# Mutating a nanobody against dynein light chain

The target was eukaryotic dynein light chain: MADKSELNINSNDKVVVKSVDMADEQQEVAIQLAQTSLAKFTTEKDVAANIKKEFDRKYLPNWHCIVGRSFGSYVTHETRQFIYFYVNDTAILLFKTS

The starting binder was this nanobody, numbered sequentially along its chain: EVQLVESGGGLVQPGGSLRLSCAASGGTSRIYIMGWFRQAPGKEREFVAAIVMVLLFPAYADSVKGRFTISADNSKNTAYLQMNSLKPEDTAVYYCAKKSLYSDKDWGQGTLVTVSS

This is the structural model for those sequences.
Amino acid sequence: MADKSELNINSNDKVVVKSVDMADEQQEVAIQLAQTSLAKFTTEKDVAANIKKEFDRKYLPNWHCIVGRSFGSYVTHETRQFIYFYVNDTAILLFKTS
Amino acid sequence: EVQLVESGGGLVQPGGSLRLSCAASGGTSRIYIMGWFRQAPGKEREFVAAIVMVLLFPAYADSVKGRFTISADNSKNTAYLQMNSLKPEDTAVYYCAKKSLYSDKDWGQGTLVTVSS
Repeated sequence: MADKSELNINSNDKVVVKSVDMADEQQEVAIQLAQTSLAKFTTEKDVAANIKKEFDRKYLPNWHCIVGRSFGSYVTHETRQFIYFYVNDTAILLFKTS
Repeated sequence: EVQLVESGGGLVQPGGSLRLSCAASGGTSRIYIMGWFRQAPGKEREFVAAIVMVLLFPAYADSVKGRFTISADNSKNTAYLQMNSLKPEDTAVYYCAKKSLYSDKDWGQGTLVTVSS
């Protein structure tokens, strides 16, 4: 389930889902948004901010997003509202709380 | 079966504008990206712009930022590329593309854009 083919229109990105509790359609949105955010913004902070803001707009608050090359994490999330994945060497953690 | 119907190409003088459109039909995924690539003679096909359709979230190649704007009408499954301040180096065949999560990229047949004085 995690090691899907390349998913962006720019073709060379490698996407690997490491851990997920999320509906398939929402996973697709998260992955595609991450790919385009990484193409658009130059800092990990701006990428994370954009992903969080678009998810809040589409799926209602409160989403949280962390973007980086290497980090540990331990979080509590709402059921069915969590994904942790890589786009190339960049890790993205995205989840929702009340 | 995905089909991409492209329109809007042509001949324009430097500094001019053109608007490309690409209407998608068929396919099964409701979540997808649409965009454009272009290929000039003797060069490799290169990324121009893309939009995440459900979010209307765009991305651009550096060479077109500030001059091109991608947009979409989800009710028509159509993406649009407004090309302003065109330069001779923008001359290329522009290919619409559609990509969903689990599919290979689908390509349009291409539309020629020529920028010359």

All structures and binding effects described here were computed, and none was measured.

Trial 1. We begin with L55V and F57L, both in the binder's CDR2 loop. Leu55 lay against the target's Val29, Leu33 and Lys58, and Phe57 against its Leu33, Thr36, Lys40 and Asn50. Computed binding went down. The variant had no reliable placement on the target, though shrinking two neighboring side chains may have left this patch poorly covered.

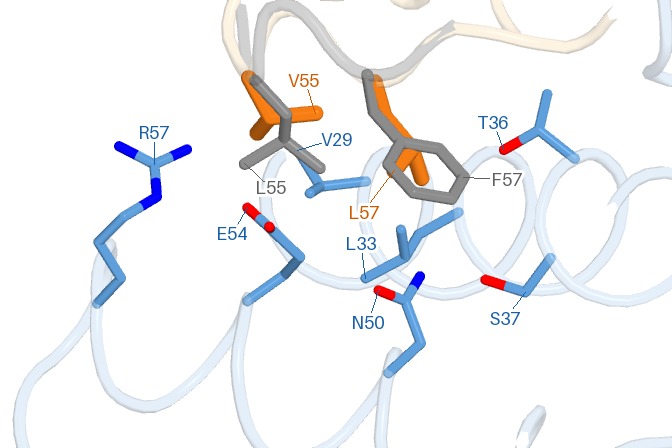
L55V and F57L are laid onto the parent pose near target Val29, Leu33 and Thr36, with old side chains gray, new ones orange and target residues blue. The close-ups each come from a single predicted structure, whose polar contacts are dashed; the text goes by what most predictions agree on, which may be fewer bonds.

Trial 2. In CDR3, L101S replaced a leucine that rested on the target's Glu28 and Ile31. Predicted binding was reduced, and the pose became uncertain. A small, polar serine probably could not supply the nonpolar surface that leucine had offered Ile31.

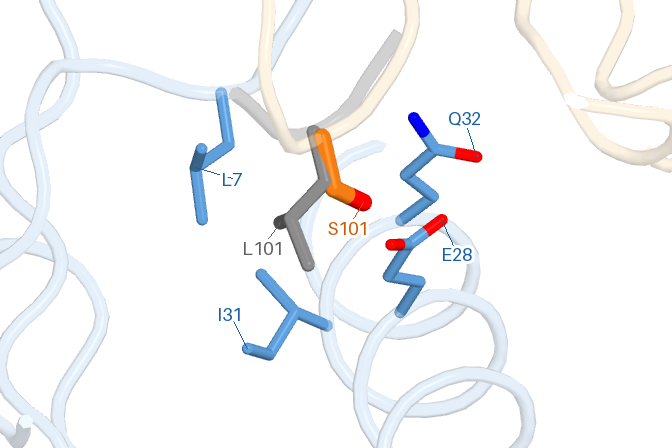
L101S is laid onto the parent pose beside target Glu28, Ile31 and Gln32.

Trial 3. Y32T changed a CDR1 tyrosine that only grazed the target's Gln32. This mutation was expected to reduce affinity, and it gave no dependable pose. So light a contact does not explain the loss; perhaps the ring supported the loop's shape.

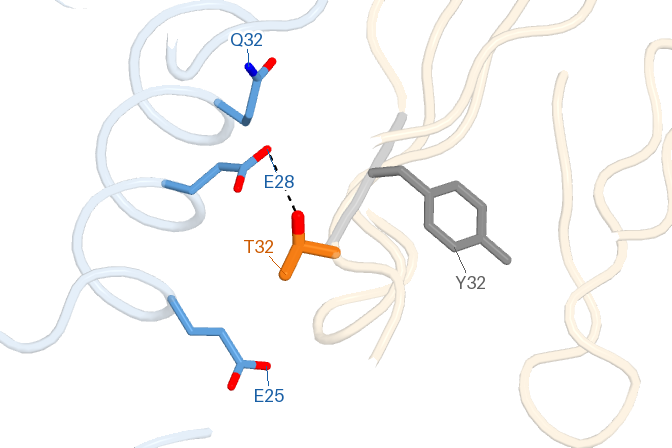
Y32T is shown with target Glu25, Glu28 and Gln32.

Trial 4. Next came F57V with S103G. Phe57 covered the patch around the target's Leu33 and Thr36, while Ser103 in CDR3 made no lasting contact. Computed binding fell, leaving the complex without a trustworthy arrangement. Either the missing ring or the added flexibility of glycine could have been responsible.

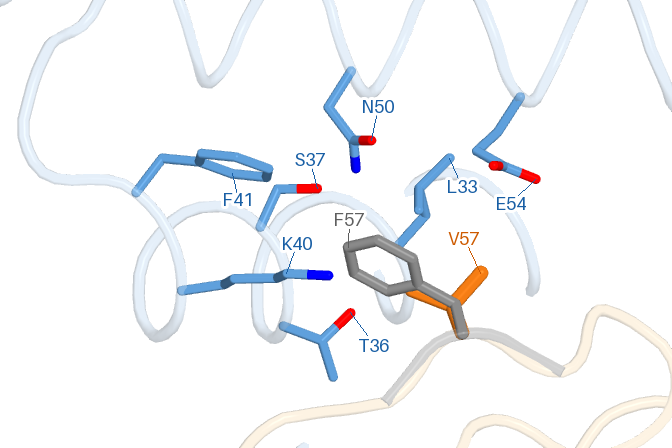
F57V is laid onto the parent pose near target Leu33, Thr36, Lys40 and Asn50.

Trial 5. L55V was then tested alone. Besides touching the target's Val29, Leu33 and Lys58, Leu55 made a backbone hydrogen bond to target Arg57. Predicted binding was reduced, again with an uncertain pose. Valine is shorter and branches closer to the backbone, so it probably could not reach as far into this site.

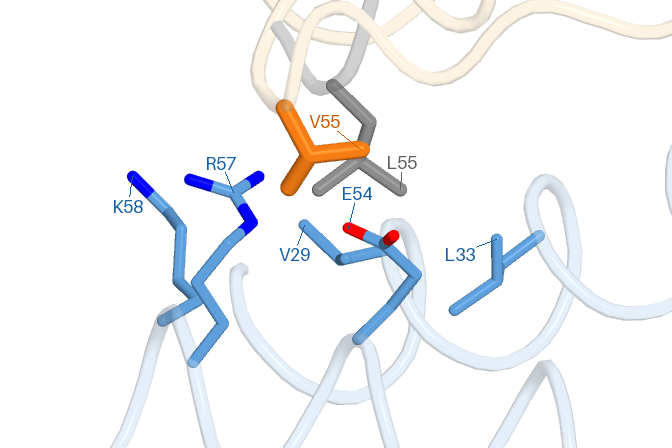
L55V is shown among target Val29, Leu33, Arg57 and Lys58.

Trial 6. S29A and V52L were made together. Ser29 in CDR1 brushed the target's Glu28, and Val52 in CDR2 sat on its Thr36. Computed binding went up, and this variant became the parent sequence. Ala29 made no steady contact, while Leu52 now lay against target Gln32. The binder's Ile31 gained a backbone hydrogen bond to that glutamine, and its Ile33 moved from there to target Leu7. The longer leucine may have reseated the binder on the helix, but the two mutations were not separated.

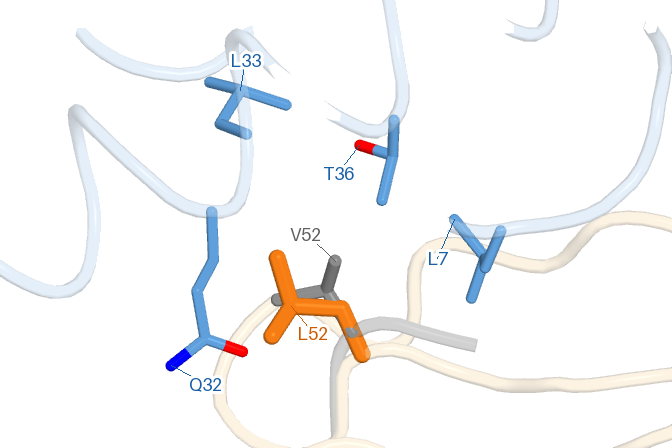
V52L is shown with target Leu7, Gln32, Leu33 and Thr36.

Trial 7. K105P replaced a CDR3 lysine that leaned on the target's Ile9 and formed hydrogen bonds to the Ile9 backbone and to Asn10. Predicted binding was improved, so the proline was carried forward. It gave up those bonds and touched Ile9 only lightly. Meanwhile, the binder's Phe47 shifted from Ile9 to Leu7, and Phe57 regained a contact with target Leu33. Proline restricts the backbone, and a stiffer CDR3 may have outweighed the lost bonds.

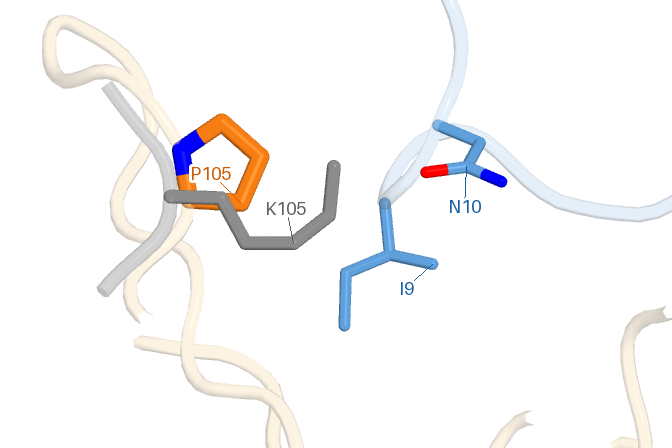
K105P is shown beside target Ile9 and Asn10.

Trial 8. I31F was paired with F57L. The binder's Ile31 fitted against target Glu25, Glu28 and Val29, and Phe57 now reached Glu54 as well as its original partners. Computed binding dropped sharply, and no convincing pose remained. An aromatic ring may have been too bulky at position 31, although F57L could also have contributed.

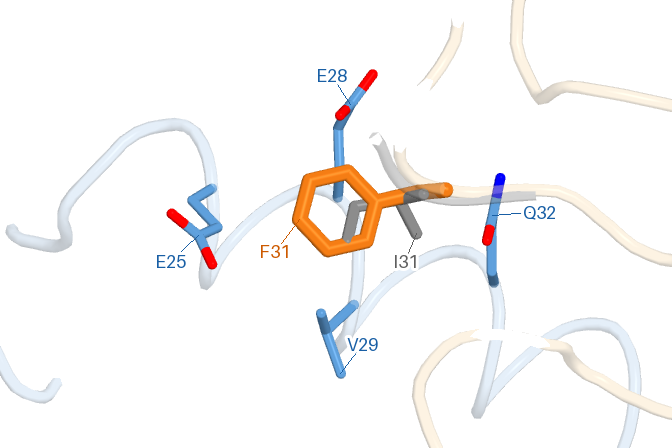
I31F is shown with target Glu25, Glu28, Val29 and Gln32.

Trial 9. I31V shortened that same isoleucine, and P58A replaced a CDR2 proline whose backbone was hydrogen-bonded to the target's Lys40. The pair was expected to enhance affinity, and both joined the parent sequence. Val31 and Ala58 kept the contacts of the residues they replaced, so contacts do not account for the gain. An easier fit at 31 or a freer backbone at 58 was possible.

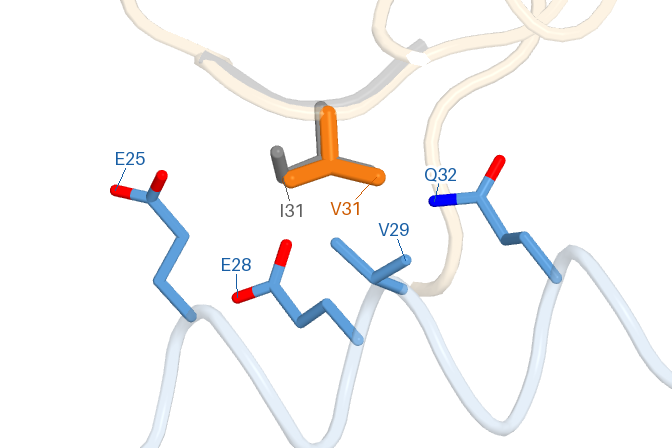
I31V is shown against target Glu25, Glu28, Val29 and Gln32.

Trial 10. L52F and A97M enlarged two side chains. Leu52 touched the target's Gln32 and Leu33, and Ala97, at the base of CDR3, touched its Ile9. Predicted binding was greatly reduced. Phe52 additionally reached target Val29, and Met97 stayed on Ile9, but the binder lost Val31's hydrogen bond to Gln32 and Trp107's contact with Asn10. Extra bulk at either site may have pushed the surfaces out of register.

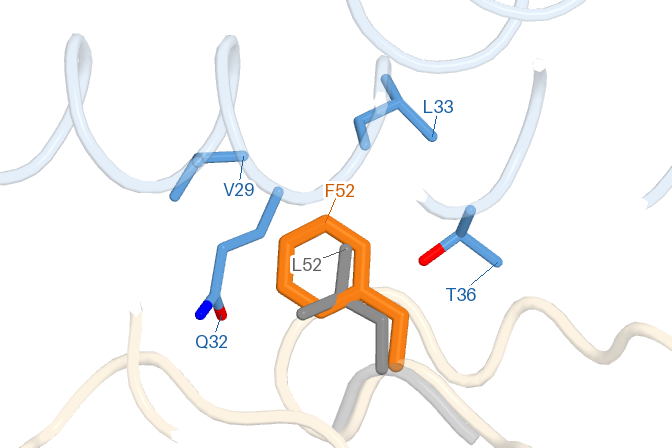
L52F is shown with target Val29, Gln32, Leu33 and Thr36.

Trial 11. I33L came with S100N. The binder's Ile33 in CDR1 rested on target Leu7, while Ser100 in CDR3 skimmed target Gln32. Here computed binding went down. The new leucine met Ile9 instead of Leu7, and Asn100 remained peripheral. Isoleucine's branching may have suited this spot better, though the asparagine could not be ruled out.

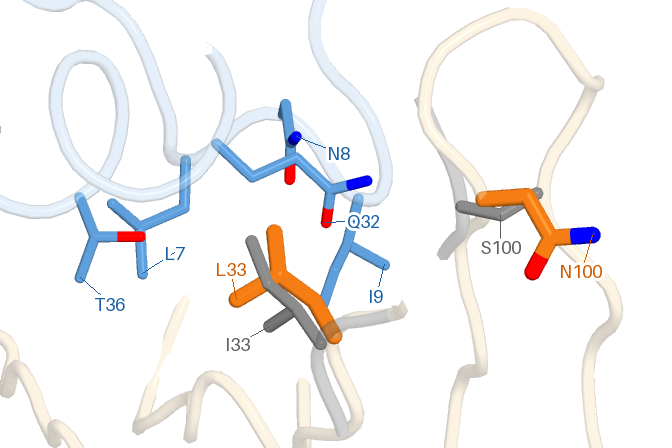
I33L and S100N are shown near target Leu7, Ile9 and Gln32.

Trial 12. R30Y and D104Q each removed a charge. Arg30 in CDR1 formed a salt bridge with the target's Glu25, whereas Asp104 in CDR3 hardly met its Asn12. The combination was expected to reduce affinity. Tyr30 still lay against Glu25 but could not pair with its charge, a plausible cost. Gln104 grazed target Ser11, and the binder's Trp107 lost contact with Asn10.

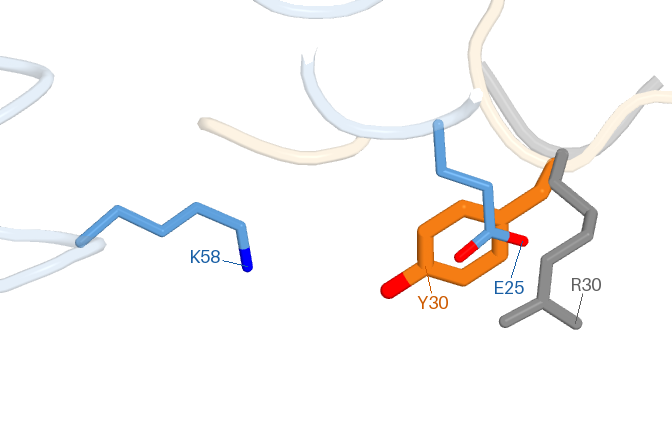
R30Y is shown with target Glu25 and Lys58.

Trial 13. F57V returned, this time alone. Phe57 spanned the target's Leu33, Thr36, Lys40, Asn50 and Glu54. Predicted binding was improved, and the valine entered the parent sequence. Val57 kept Leu33, Thr36 and Glu54. The backbone hydrogen bond to target Gln32 passed from the binder's Val31 to Tyr32, Ile33 regained Gln32, and Phe37 picked up target Asn8, although Ala58 lost its bond to Lys40. A smaller side chain may have let the binder settle more comfortably. The contrast with trial 4 could reflect S103G there or the mutations adopted since.

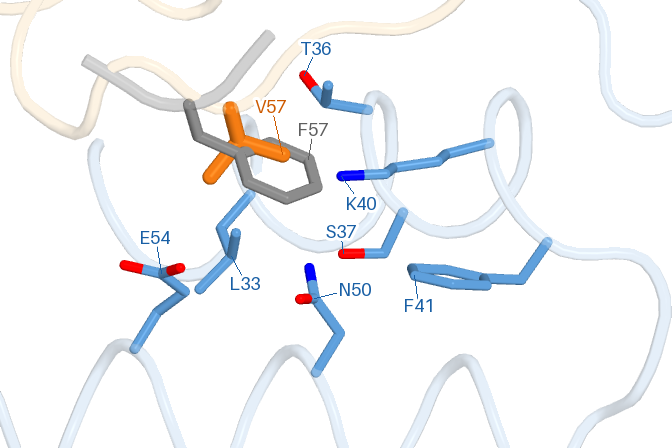
F57V is shown with target Leu33, Thr36, Lys40, Asn50 and Glu54.

Trial 14. R30K and K99A altered two basic residues. Arg30 paired with the target's Glu25, and Lys99 in CDR3 lay along its Ile9 while making a backbone hydrogen bond to Gln32. Computed binding went down steeply. Lys30 lost the salt bridge and scarcely reached Glu25. Ala99 kept both contacts, but with much less side chain to bury, so either mutation could have mattered.

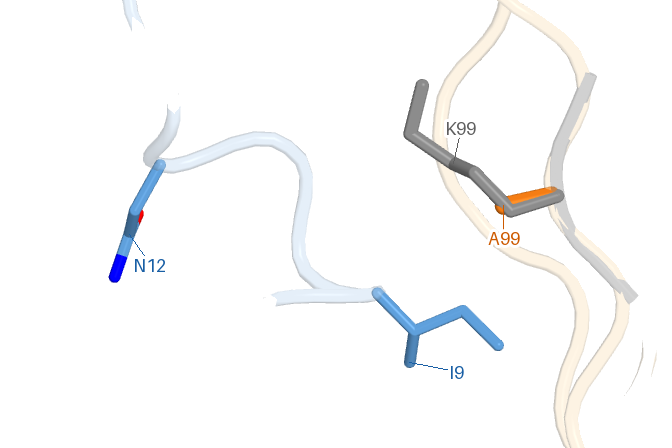
K99A is shown beside target Ile9 and Asn12.

Trial 15. L55F and L101E replaced two interface leucines. Leu55 sat among the target's Val29, Leu33 and Lys58, and Leu101 against its Glu28, Ile31 and Gln32. A large reduction in affinity was predicted, with no credible pose. Glutamate at 101 would have put a negative charge beside Glu28, and phenylalanine may have crowded the site at 55.

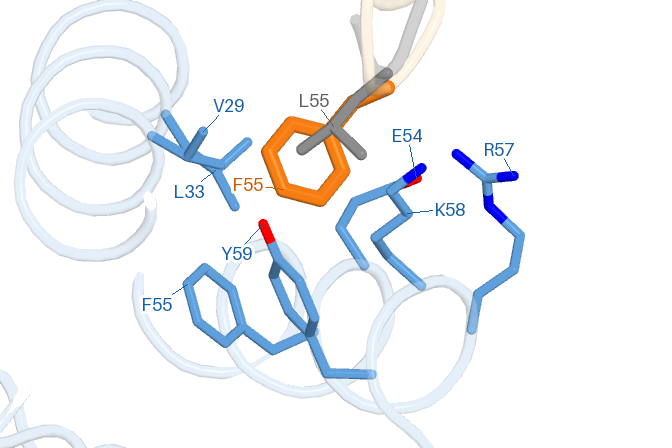
L55F is shown among target Val29, Leu33, Arg57 and Lys58.

Trial 16. R30K was tried again, now with S100V. Arg30 held its salt bridge to the target's Glu25, and Ser100 lay at the edge of its Gln32. Predicted binding was essentially unchanged, and the parent sequence stayed. Lys30 touched Glu25 without a salt bridge, Val100 remained marginal, and the binder's Tyr102 gained a contact with target Val15. Unless that gain masked a loss, the salt bridge was dispensable, which suggests that K99A was the more costly mutation in trial 14.

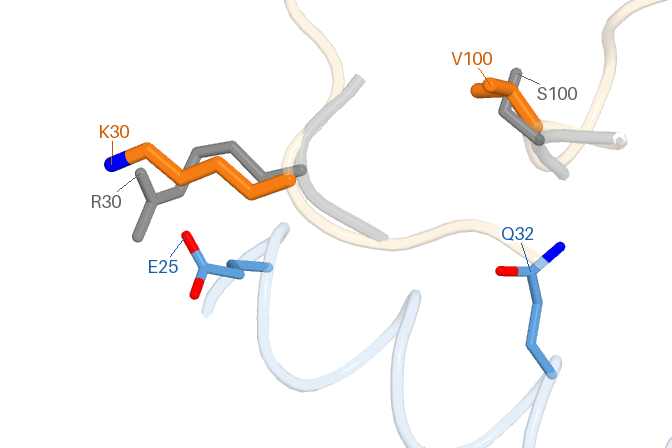
R30K and S100V are shown with target Glu25 and Gln32.

Trial 17. L56S changed a CDR2 leucine that had no persistent contact with the target. Computed binding stayed about level, and the mutation was not kept. Ser56 also stayed clear of the target, which probably explains the tolerance. The binder's Val31 regained a backbone hydrogen bond to target Gln32, while Tyr32 and Lys99 lost theirs.

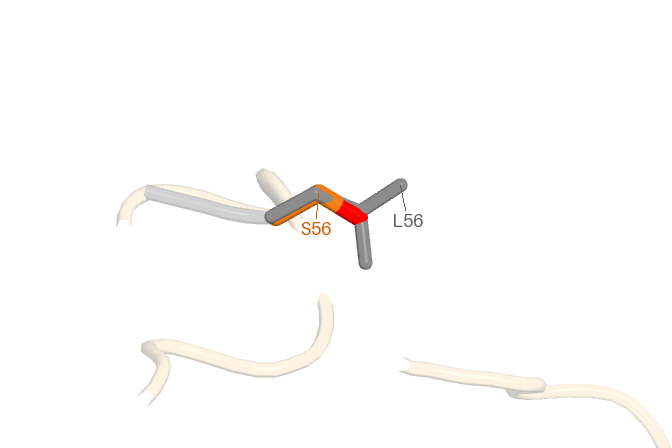
L56S is shown with no target residue close enough to be drawn.

Trial 18. L55R and L101F revisited the leucines that lay on the target's Val29, Leu33 and Lys58 and on its Glu28, Ile31 and Gln32, respectively. Predicted binding was severely reduced, and the pose could not be trusted. Arginine would have brought a positive charge into a largely nonpolar site next to Lys58, and the ring at 101 may have been too large.

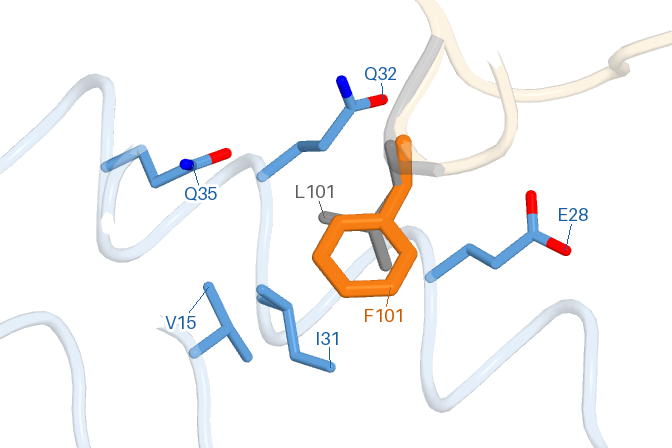
L101F is laid onto the parent pose near target Glu28, Ile31 and Gln32.

The best design overall came from trial 13 and carried S29A, I31V, V52L, F57V, P58A and K105P. Its predicted binding was far better than that of the starting nanobody, and its interface was modelled with confidence.

Its sequence was: EVQLVESGGGLVQPGGSLRLSCAASGGTARVYIMGWFRQAPGKEREFVAAILMVLLVAAYADSVKGRFTISADNSKNTAYLQMNSLKPEDTAVYYCAKKSLYSDPDWGQGTLVTVSS

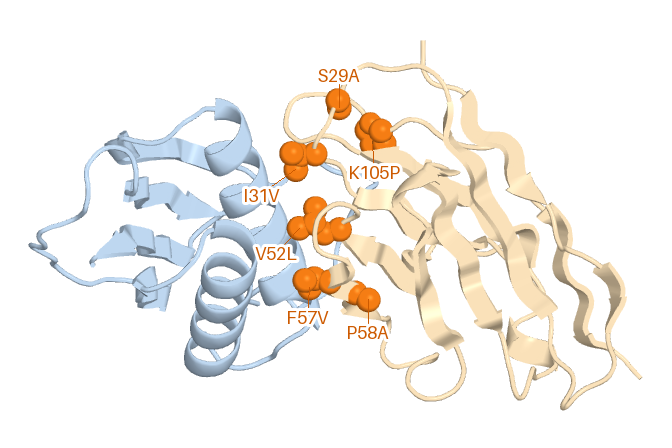
The whole final complex is shown with the target pale blue, the binder pale orange and the side chains that differ from the start as orange spheres.

So what did this target want? The predictions favored modestly sized aliphatic side chains along its helix from Glu25 to Lys40: the binder's Val31 on Val29, Leu52 on Gln32 and Leu33, Val57 on Leu33 and Thr36, Leu55 between Val29, Leu33 and Lys58, and Leu101 on Glu28 and Ile31. The target's loop from Leu7 to Asn10 formed a second contact area, met by the binder's Ile33, Phe37, Phe47, Ala50, Ala97, Lys99, Pro105 and Trp107. Here the predictions favored proline at 105 and, less certainly, keeping isoleucine at 33 and lysine at 99. They also supported retaining Tyr32 and a basic residue at 30, facing target Glu25, while position 56 tolerated serine.

The clearest things to avoid were shortening Leu55 and making Leu101 small and polar. Aromatic rings at 31, 52, 55 or 101, and charges at 55 or 101, appeared only in double mutants, but each of those showed a large loss in predicted binding.